Target, a DUF4242 domain-containing protein: MSYTRVQVFEVPLSWSETMKMFRKTVEPSLNALKKQKVVSRWSSVQTGDHKGVCSGMVIAEFPNKAAMNKYLKTMAAIRDGIAADTGMQFWIYHGTVKASG

Starting nanobody binder, numbered sequentially along the chain: QVQLQESGGGLVQAGGSLRLSCVASGRSISKLRMVWFRQAPGKERKFVAAIGVLLIDYAESVKGRFTISRDNAKNTVHLQMNSLKPEDTAVYYCHSDNGRTKEEYWGKGTQVTVSS

In silico complex, binder last:
Amino acid sequence: MSYTRVQVFEVPLSWSETMKMFRKTVEPSLNALKKQKVVSRWSSVQTGDHKGVCSGMVIAEFPNKAAMNKYLKTMAAIRDGIAADTGMQFWIYHGTVKASG
Amino acid sequence: QVQLQESGGGLVQAGGSLRLSCVASGRSISKLRMVWFRQAPGKERKFVAAIGVLLIDYAESVKGRFTISRDNAKNTVHLQMNSLKPEDTAVYYCHSDNGRTKEEYWGKGTQVTVSS
């Protein structure tokens, strides 16, 4: 029973600055969790860049809800630090995968 | 409720070095973004360097010459300024903020004067 999480974000950075931050702070932990099979796959999606505010999504899939909970515990300090440092705002959606192609 | 006190400013010849300190009280700086700004006479206050929870940034004009650092045990942030130029002459302000809470605090500033 796979599980999906979507984090929608807005951050007052350019996409280039956002990707530099992502590569330095988030991506190493995501890659470690993928090697551990906690995260099945992930993608980062740009949805906009308007007046110095970048918007996008991070989409992640997990083998089950327990794996997503481990991801959340592992990433909590990083998310708090990013919000403190950049003012990033985010909205979270998650659930069980009911159909896929 | 965070109070910031800068020190270490002074007069120095071009090519010289200075080390600024900003001591914080009232709250630990470990979860704050700490920033140095500078303001030359008759000009806007401009960003110099920042050290956050995760990120360090520099203005392009100071990269390679200035280094920001933090000593959480002393609740102090430092700005090491090397290869100083006359255009670095300004009042340097310590600033703290948090992008999540939007709170911000300013120190009173310390004068740096670089003579040619």
């Amino acid at each position: 029973m796979s599980y999906t999480r979507v984090q929608v974000f807005e951050v007052p950075l350019s996409w280039s600055e956002t990707m530099k931050m992502f590569r330095k702070t988030v991506e190493p932990s995501l890659n470690a969790l993928k090697k551990q099979k906690v995260v099945s796959r992930w993608s980062s999606v740009q949805t906009g860049d308007h007046k110095g505010v970048c918007s996008g999504m991070v989409i992640a899939e997990f083998p089950n809800k327990a794996a997503m909970n481990k991801y959340l515990k592992t990433m909590a300090a990083i998310r708090d630090g990013i919000a403190a440092d950049t003012g990033m705002q985010f909205w979270i959606y998650h659930g069980t995968v009911k159909a896929s192609g | 409720q965070v109070q910031l006190q800068e020190s270490g400013g002074g007069l120095v010849q071009a090519g010289g070095s200075l080390r600024l300190s900003c001591v914080a009280s009232g709250r630990s700086i470990s979860k704050l973004r700490m920033v140095w700004f500078r303001q030359a006479p008759g000009k806007e206050r401009k960003f110099v360097a920042a050290i956050g929870v995760l990120l360090i940034d520099y203005a392009e004009s100071v990269k390679g010459r200035f280094t920001i650092s933090r000593d959480n045990a002393k609740n102090t942030v430092h700005l090491q300024m090397n290869s100083l130029k006359p255009e670095d002459t300004a009042v340097y302000y310590c600033h703290s903020d948090n992008g999540r809470t939007k709170e911000e605090y300013w120190g009173k500033g310390t004068q740096v004067t670089v003579s040619s």

All structures and outcomes here come from computation, and none has been measured in an assay.

## Variant 1: R33Q

Should R33Q be considered a gain-of-binding variant?

Result: No, it is predicted to lose binding. The binder's Arg33, in CDR1, rests against target Asp85. Glutamine gives no reliable docking, perhaps because it removes a positive charge beside that acid.

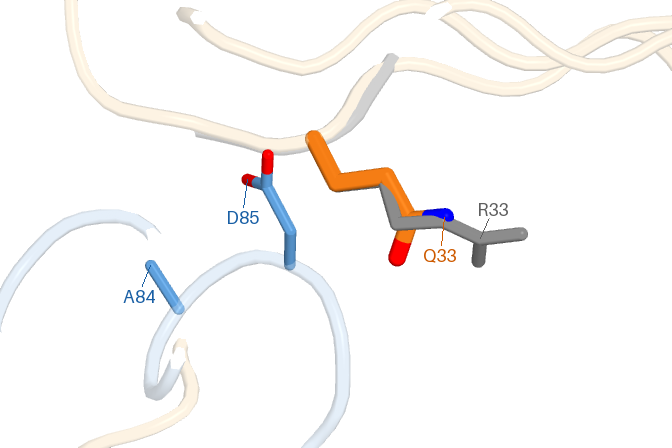
R33Q overlaid on the earlier pose, with the old side chain grey, the new one orange, and target Ala84 and Asp85 blue. Throughout, dashed lines are the polar contacts of just the one model drawn; the text goes by what most predictions agree on, which may be fewer bonds.

## Variant 2: G52V, L54I, G99E

Do G52V, L54I and G99E together damage the interface?

Result: Yes, predicted binding suffers. Binder Leu54 nestles among target Thr25, Ile78, Gly81 and Ile82, while binder Gly52 grazes target Asp85 and binder Gly99 hydrogen-bonds to target Ala84. The variant has no dependable pose. Replacing glycines may crowd the interface, but no single mutation can be blamed.

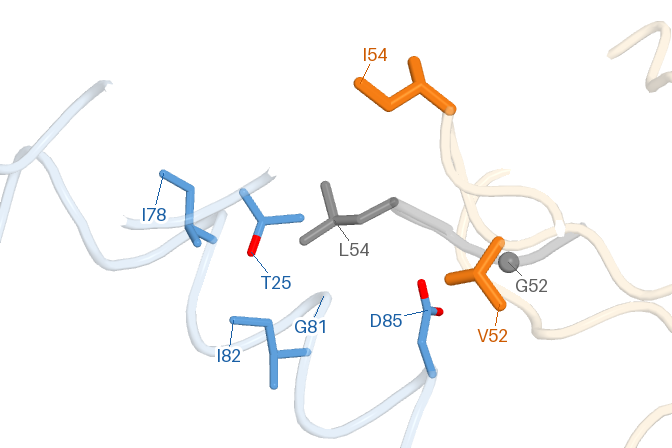
L54I and G52V overlaid on the earlier pose, near target Ile78, Ile82 and Asp85.

## Variant 3: L55A, K102E

Would you expect L55A with K102E to destabilise the complex?

Result: Yes, the modelled complex is destabilised. Binder Leu55 lies against target Met21 and Asp85, whereas binder Lys102 only brushes target Gly87. Placement becomes uncertain, plausibly because alanine cannot reach the methionine, though the charge reversal may contribute.

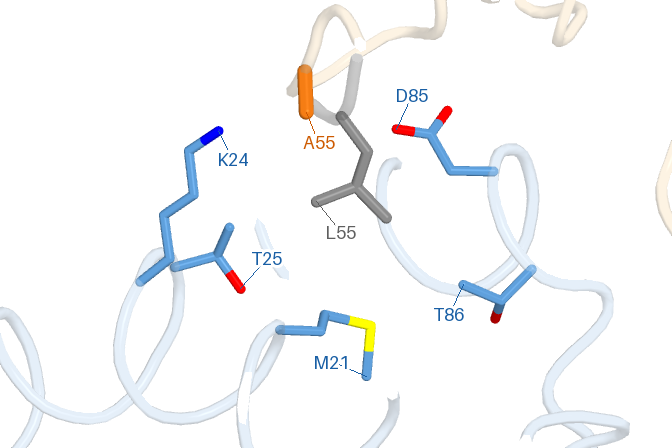
L55A beside target Met21, Thr25 and Asp85.

## Variant 4: V53G, L54I, N98Y

How do V53G, L54I and N98Y affect recognition of the target?

Result: Predicted recognition suffers. Binder Val53 and Leu54 cover target Gly81, and binder Asn98 touches target Ala84. No convincing complex emerges. Glycine might loosen CDR2, but its effect is mixed with the others.

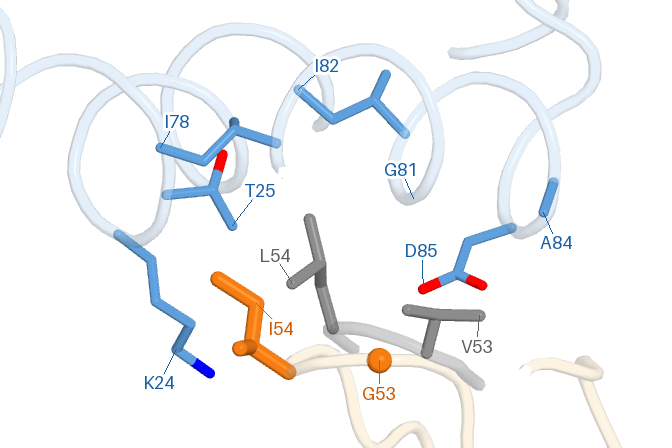
V53G and L54I overlaid on the earlier pose, near target Gly81, Ile82 and Asp85.

## Variant 5: V53H, L55K, N98L

Is the combination of V53H, L55K and N98L a gain, a loss or neutral for binding?

Result: A predicted loss. Two nonpolar binder side chains facing target Gly81 and Met21 become polar, which may suit that surface poorly, while leucine replaces the asparagine beside target Ala84. The new contacts are unresolved.

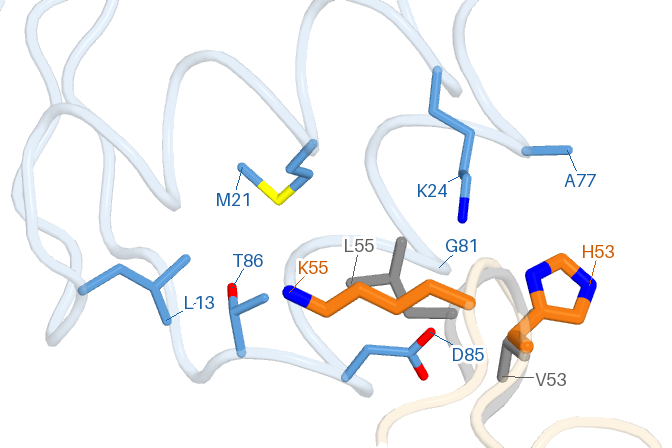
V53H and L55K overlaid on the earlier pose, near target Met21, Gly81 and Asp85.

## Variant 6: R100D

Would R100D be worth keeping?

Result: No, computed binding declines. Binder Arg100, in CDR3, forms a salt bridge with target Asp80 and a backbone hydrogen bond with target Ala83. Aspartate leaves the docking uncertain, possibly because it turns attraction into repulsion with nothing here to compensate.

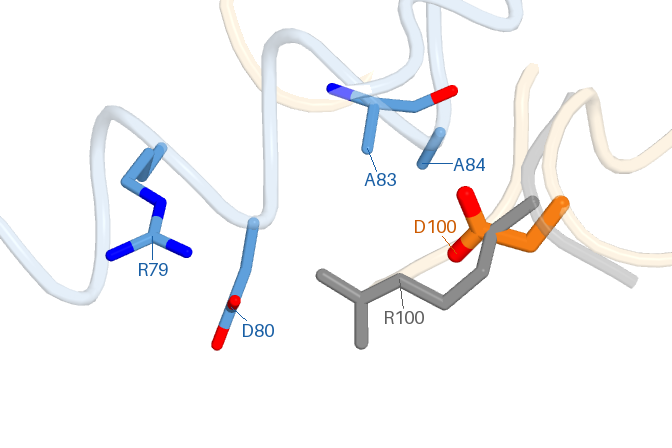
R100D beside target Asp80 and Ala83.

## Variant 7: N98R

Does N98R count as a gain-of-binding mutation?

Result: No, it is expected to lose binding. Binder Asn98 sits against target Ala84. With arginine in this sequence there is no trustworthy pose, so contacts cannot explain the loss.

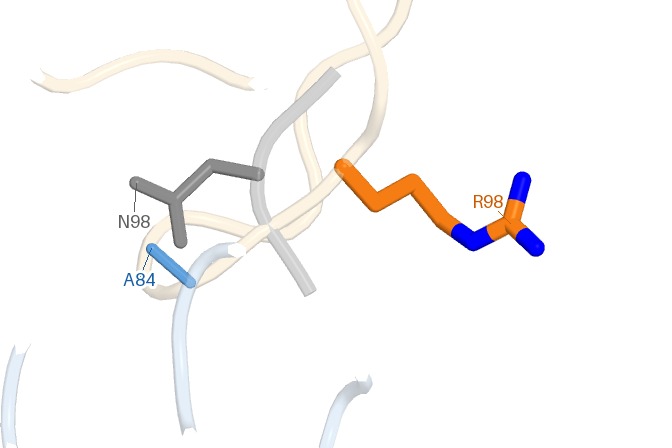
N98R overlaid on the earlier pose, beside target Ala84.

## Variant 8: R33I

Can you tell whether R33I damages the interface?

Result: Yes, binding is predicted to suffer. Like glutamine, isoleucine leaves the binder without a clear placement. Neither a polar nor a hydrophobic neutral residue substitutes for arginine, suggesting that target Asp85 favours its charge or reach.

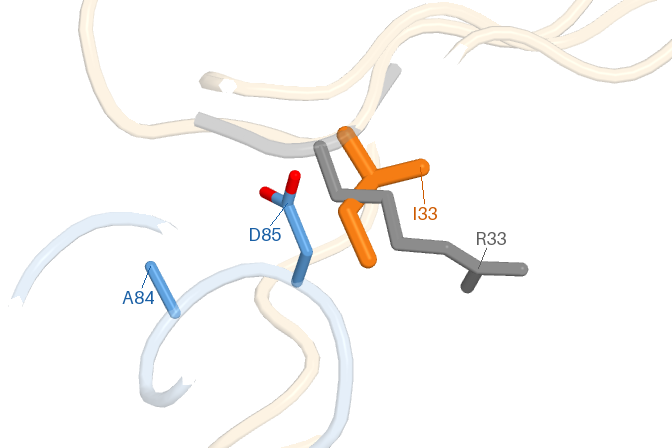
R33I beside target Ala84 and Asp85.

## Variant 9: R100Y

Would R100Y destabilise the complex?

Result: Yes, predicted stability falls. Tyrosine cannot reproduce the salt bridge from binder Arg100 to target Asp80, which may be why no settled arrangement appears.

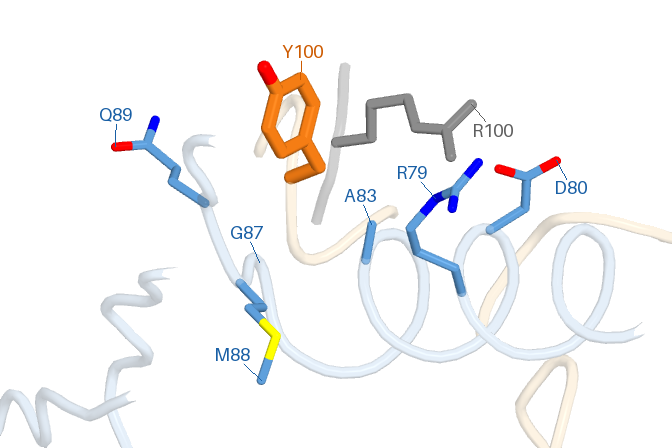
R100Y beside target Asp80, Ala83 and Gln89.

## Variant 10: L32Y, L54I

What do L32Y and L54I do to recognition?

Result: Modelled recognition suffers. Binder Leu32 has no consistent target contact, while Leu54 fits against the target helix. The docking becomes unreliable. Isoleucine's branching near the backbone might spoil that fit, or tyrosine might disturb CDR1.

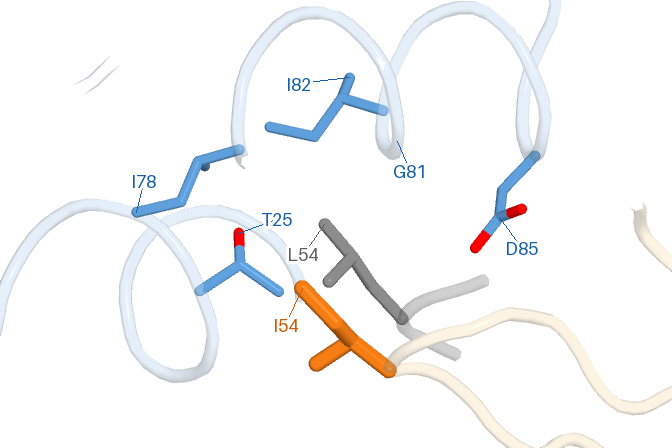
L54I overlaid on the earlier pose, among target Thr25, Ile78 and Ile82.

## Variant 11: L54W, L55V

How would you label L54W with L55V: gain, loss or neutral?

Result: A computed loss. The two binder leucines cover a largely hydrophobic patch including target Met21, Ile78 and Ile82. Tryptophan may be too bulky or valine too short, but there is no firm pose to check. The starting sequence is still the working design.

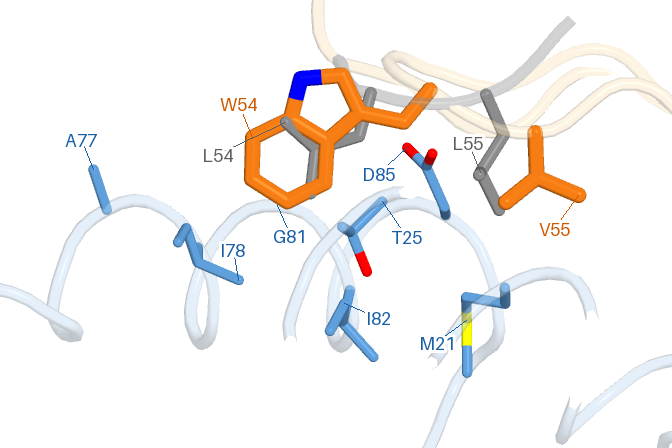
L54W and L55V near target Met21, Ile78 and Ile82.

## Variant 12: G99K

If G99K were adopted, would it be worth keeping?

Result: Yes, predicted binding improves. Binder Lys99 retains glycine's backbone hydrogen bond to target Ala84 and adds packing against target Asp85 and Thr86, which probably explains the gain. G99K enters the working design.

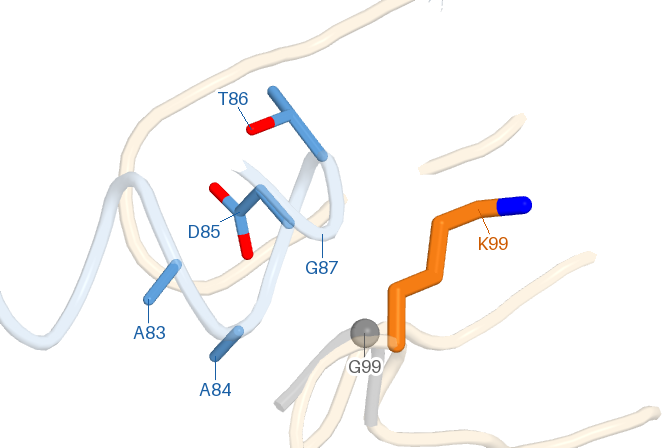
G99K beside target Ala84, Asp85 and Thr86.

## Variant 13: N98R, R100D

Should N98R with R100D be considered a gain-of-binding variant?

Result: Yes, the predicted gain is large. In the working design, binder Arg100 no longer bridges to target Asp80. The new Arg98 takes up that salt bridge while still touching target Ala84. Binder Asp100 keeps the backbone bond to target Ala83, despite lying near the like charge of Asp80.

Each mutation lost on its own in the starting sequence, so the benefit appears to depend on their pairing, on Lys99, or on both. The pair is carried forward.

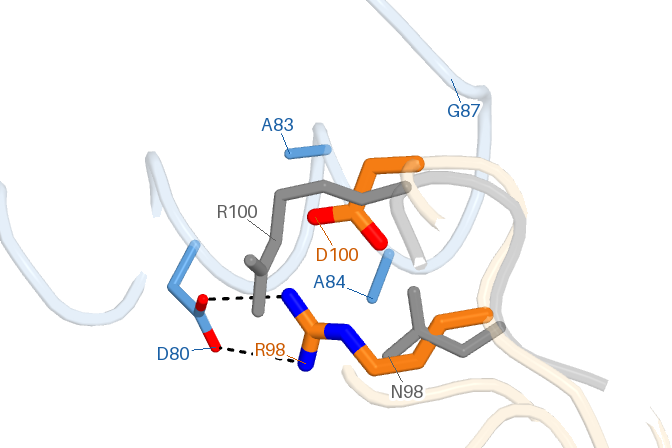
N98R and R100D near target Asp80, Ala83 and Ala84.

## Variant 14: V53I, L55M, R98V

Would V53I, L55M and R98V damage the interface?

Result: Yes, predicted binding suffers badly. The binder residues facing target Gly81 and Met21 stay hydrophobic, yet no credible pose remains. Losing the salt bridge from binder Arg98 to target Asp80 is a plausible cause, though it is not tested alone.

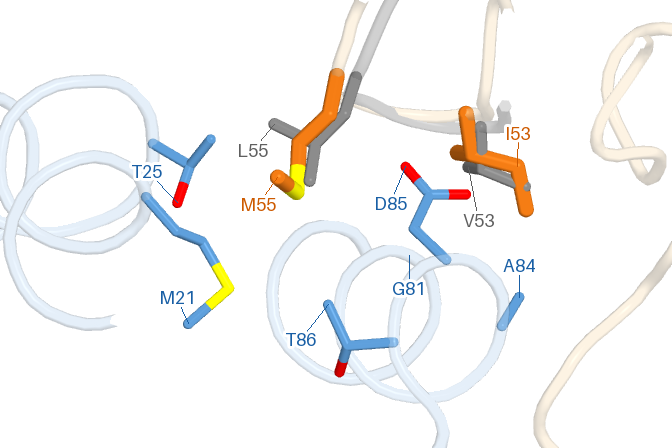
V53I and L55M near target Met21, Gly81 and Asp85.

## Variant 15: L55Y

Do you expect L55Y to destabilise the complex?

Result: Yes, the complex is predicted to be less stable. Binder Tyr55 keeps leucine's packing against target Met21 and Asp85 and also reaches Thr25, but the backbone hydrogen bond to Asp85 disappears. That bond may matter more than the added contact.

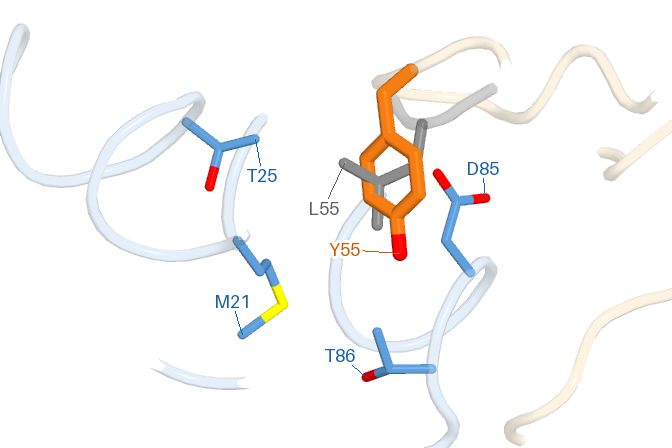
L55Y beside target Met21, Thr25 and Asp85.

## Variant 16: V53Y, L55Q

How well does the binder recognise the target with V53Y and L55Q?

Result: Computed recognition falls sharply. Binder Val53 sits close against target Gly81, where tyrosine may not fit, and glutamine is probably a poorer partner than leucine for target Met21. With the docking uncertain, both remain inferences.

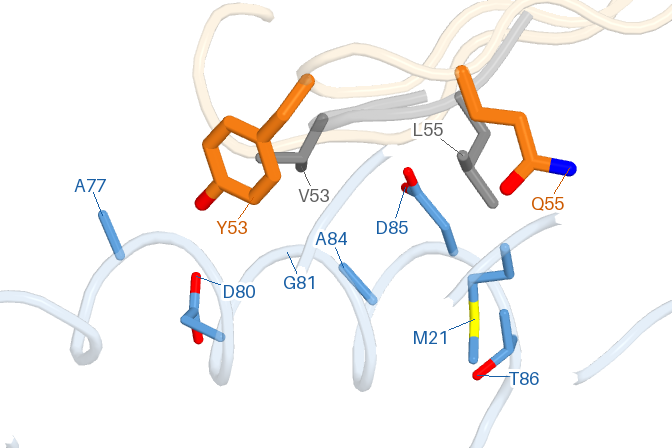
V53Y and L55Q overlaid on the earlier pose, near target Met21, Gly81 and Asp85.

## Variant 17: L54I, R98N, D100A

Do L54I, R98N and D100A amount to a gain, a loss or no change?

Result: A large predicted loss. Binder Ile54 keeps leucine's contacts, and Ala100 still bonds to target Ala83 while shedding a negative charge. However, binder Asn98 loses the salt bridge to target Asp80, and the pose shifts. The missing bridge is again a suspect, without being isolated.

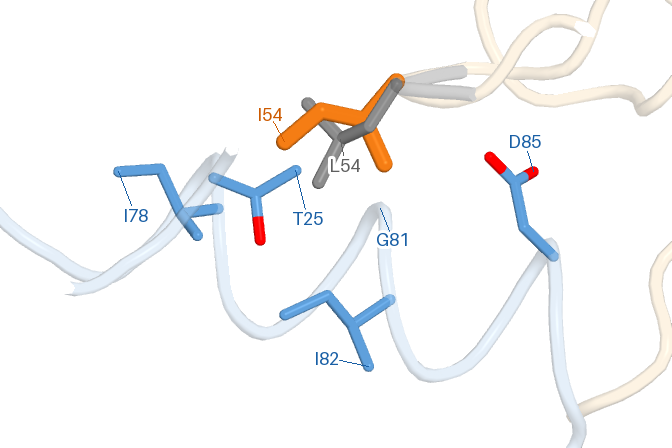
L54I among target Thr25, Ile78, Gly81 and Ile82.

## Variant 18: K31H, L55F, D97E

Would K31H, L55F and D97E be worth adopting together?

Result: Yes, modelled binding improves, and all three are kept. Binder His31 hydrogen-bonds to target Asp80, which lysine only skimmed. Binder Phe55 touches target Met21 and Thr25 and, unlike tyrosine, preserves the backbone bond to Asp85. Binder position 97 has no steady contact before or after.

Elsewhere, binder Leu54 leaves target Thr25, while binder Asp100 gains a backbone bond to target Gln89 and is no longer close to Asp80. No one mutation can take the credit.

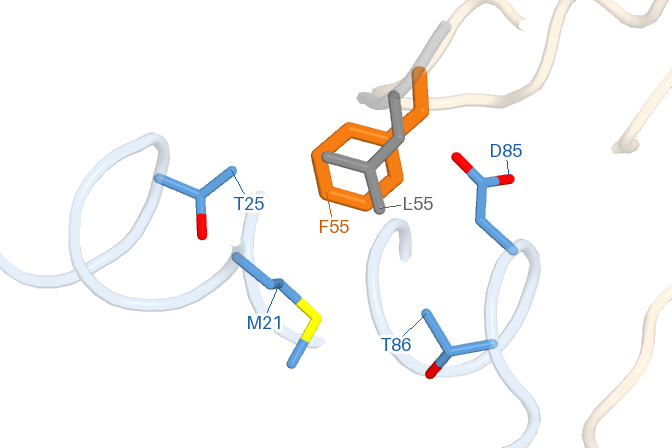
L55F beside target Met21, Thr25 and Asp85.

## What the target wants

The best design carries K31H, L55F, D97E, N98R, G99K and R100D, and is predicted to bind far better than the start: QVQLQESGGGLVQAGGSLRLSCVASGRSISHLRMVWFRQAPGKERKFVAAIGVLFIDYAESVKGRFTISRDNAKNTVHLQMNSLKPEDTAVYYCHSERKDTKEEYWGKGTQVTVSS

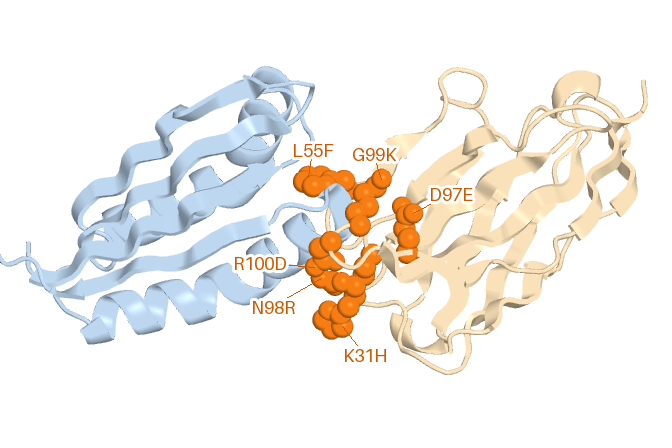
The whole final complex, with the target pale blue, the binder pale orange and the mutated side chains as orange spheres.

The predictions favour a hydrophobic CDR2, with binder Val53, Leu54 and Phe55 or Leu55 covering target Met21, Ile78, Gly81 and Ile82 while their backbones bond to Asp85. They also favour positive side chains near the target's acids: binder Arg33 and Lys99 by Asp85, and binder Arg98 by Asp80, where His31 adds a hydrogen bond. Binder positions 99 and 100 hold target Ala84 and Ala83 through backbone bonds.

The predictions argue against neutral replacements for binder Arg33, tyrosine at 55, and leaving target Asp80 without a positive partner. Every variant altering binder position 53 or 54 loses, though always alongside other mutations. Keep binder Arg98, Lys99 and Asp100 as a set, since the arginine and aspartate are favoured only in that company among the variants tried.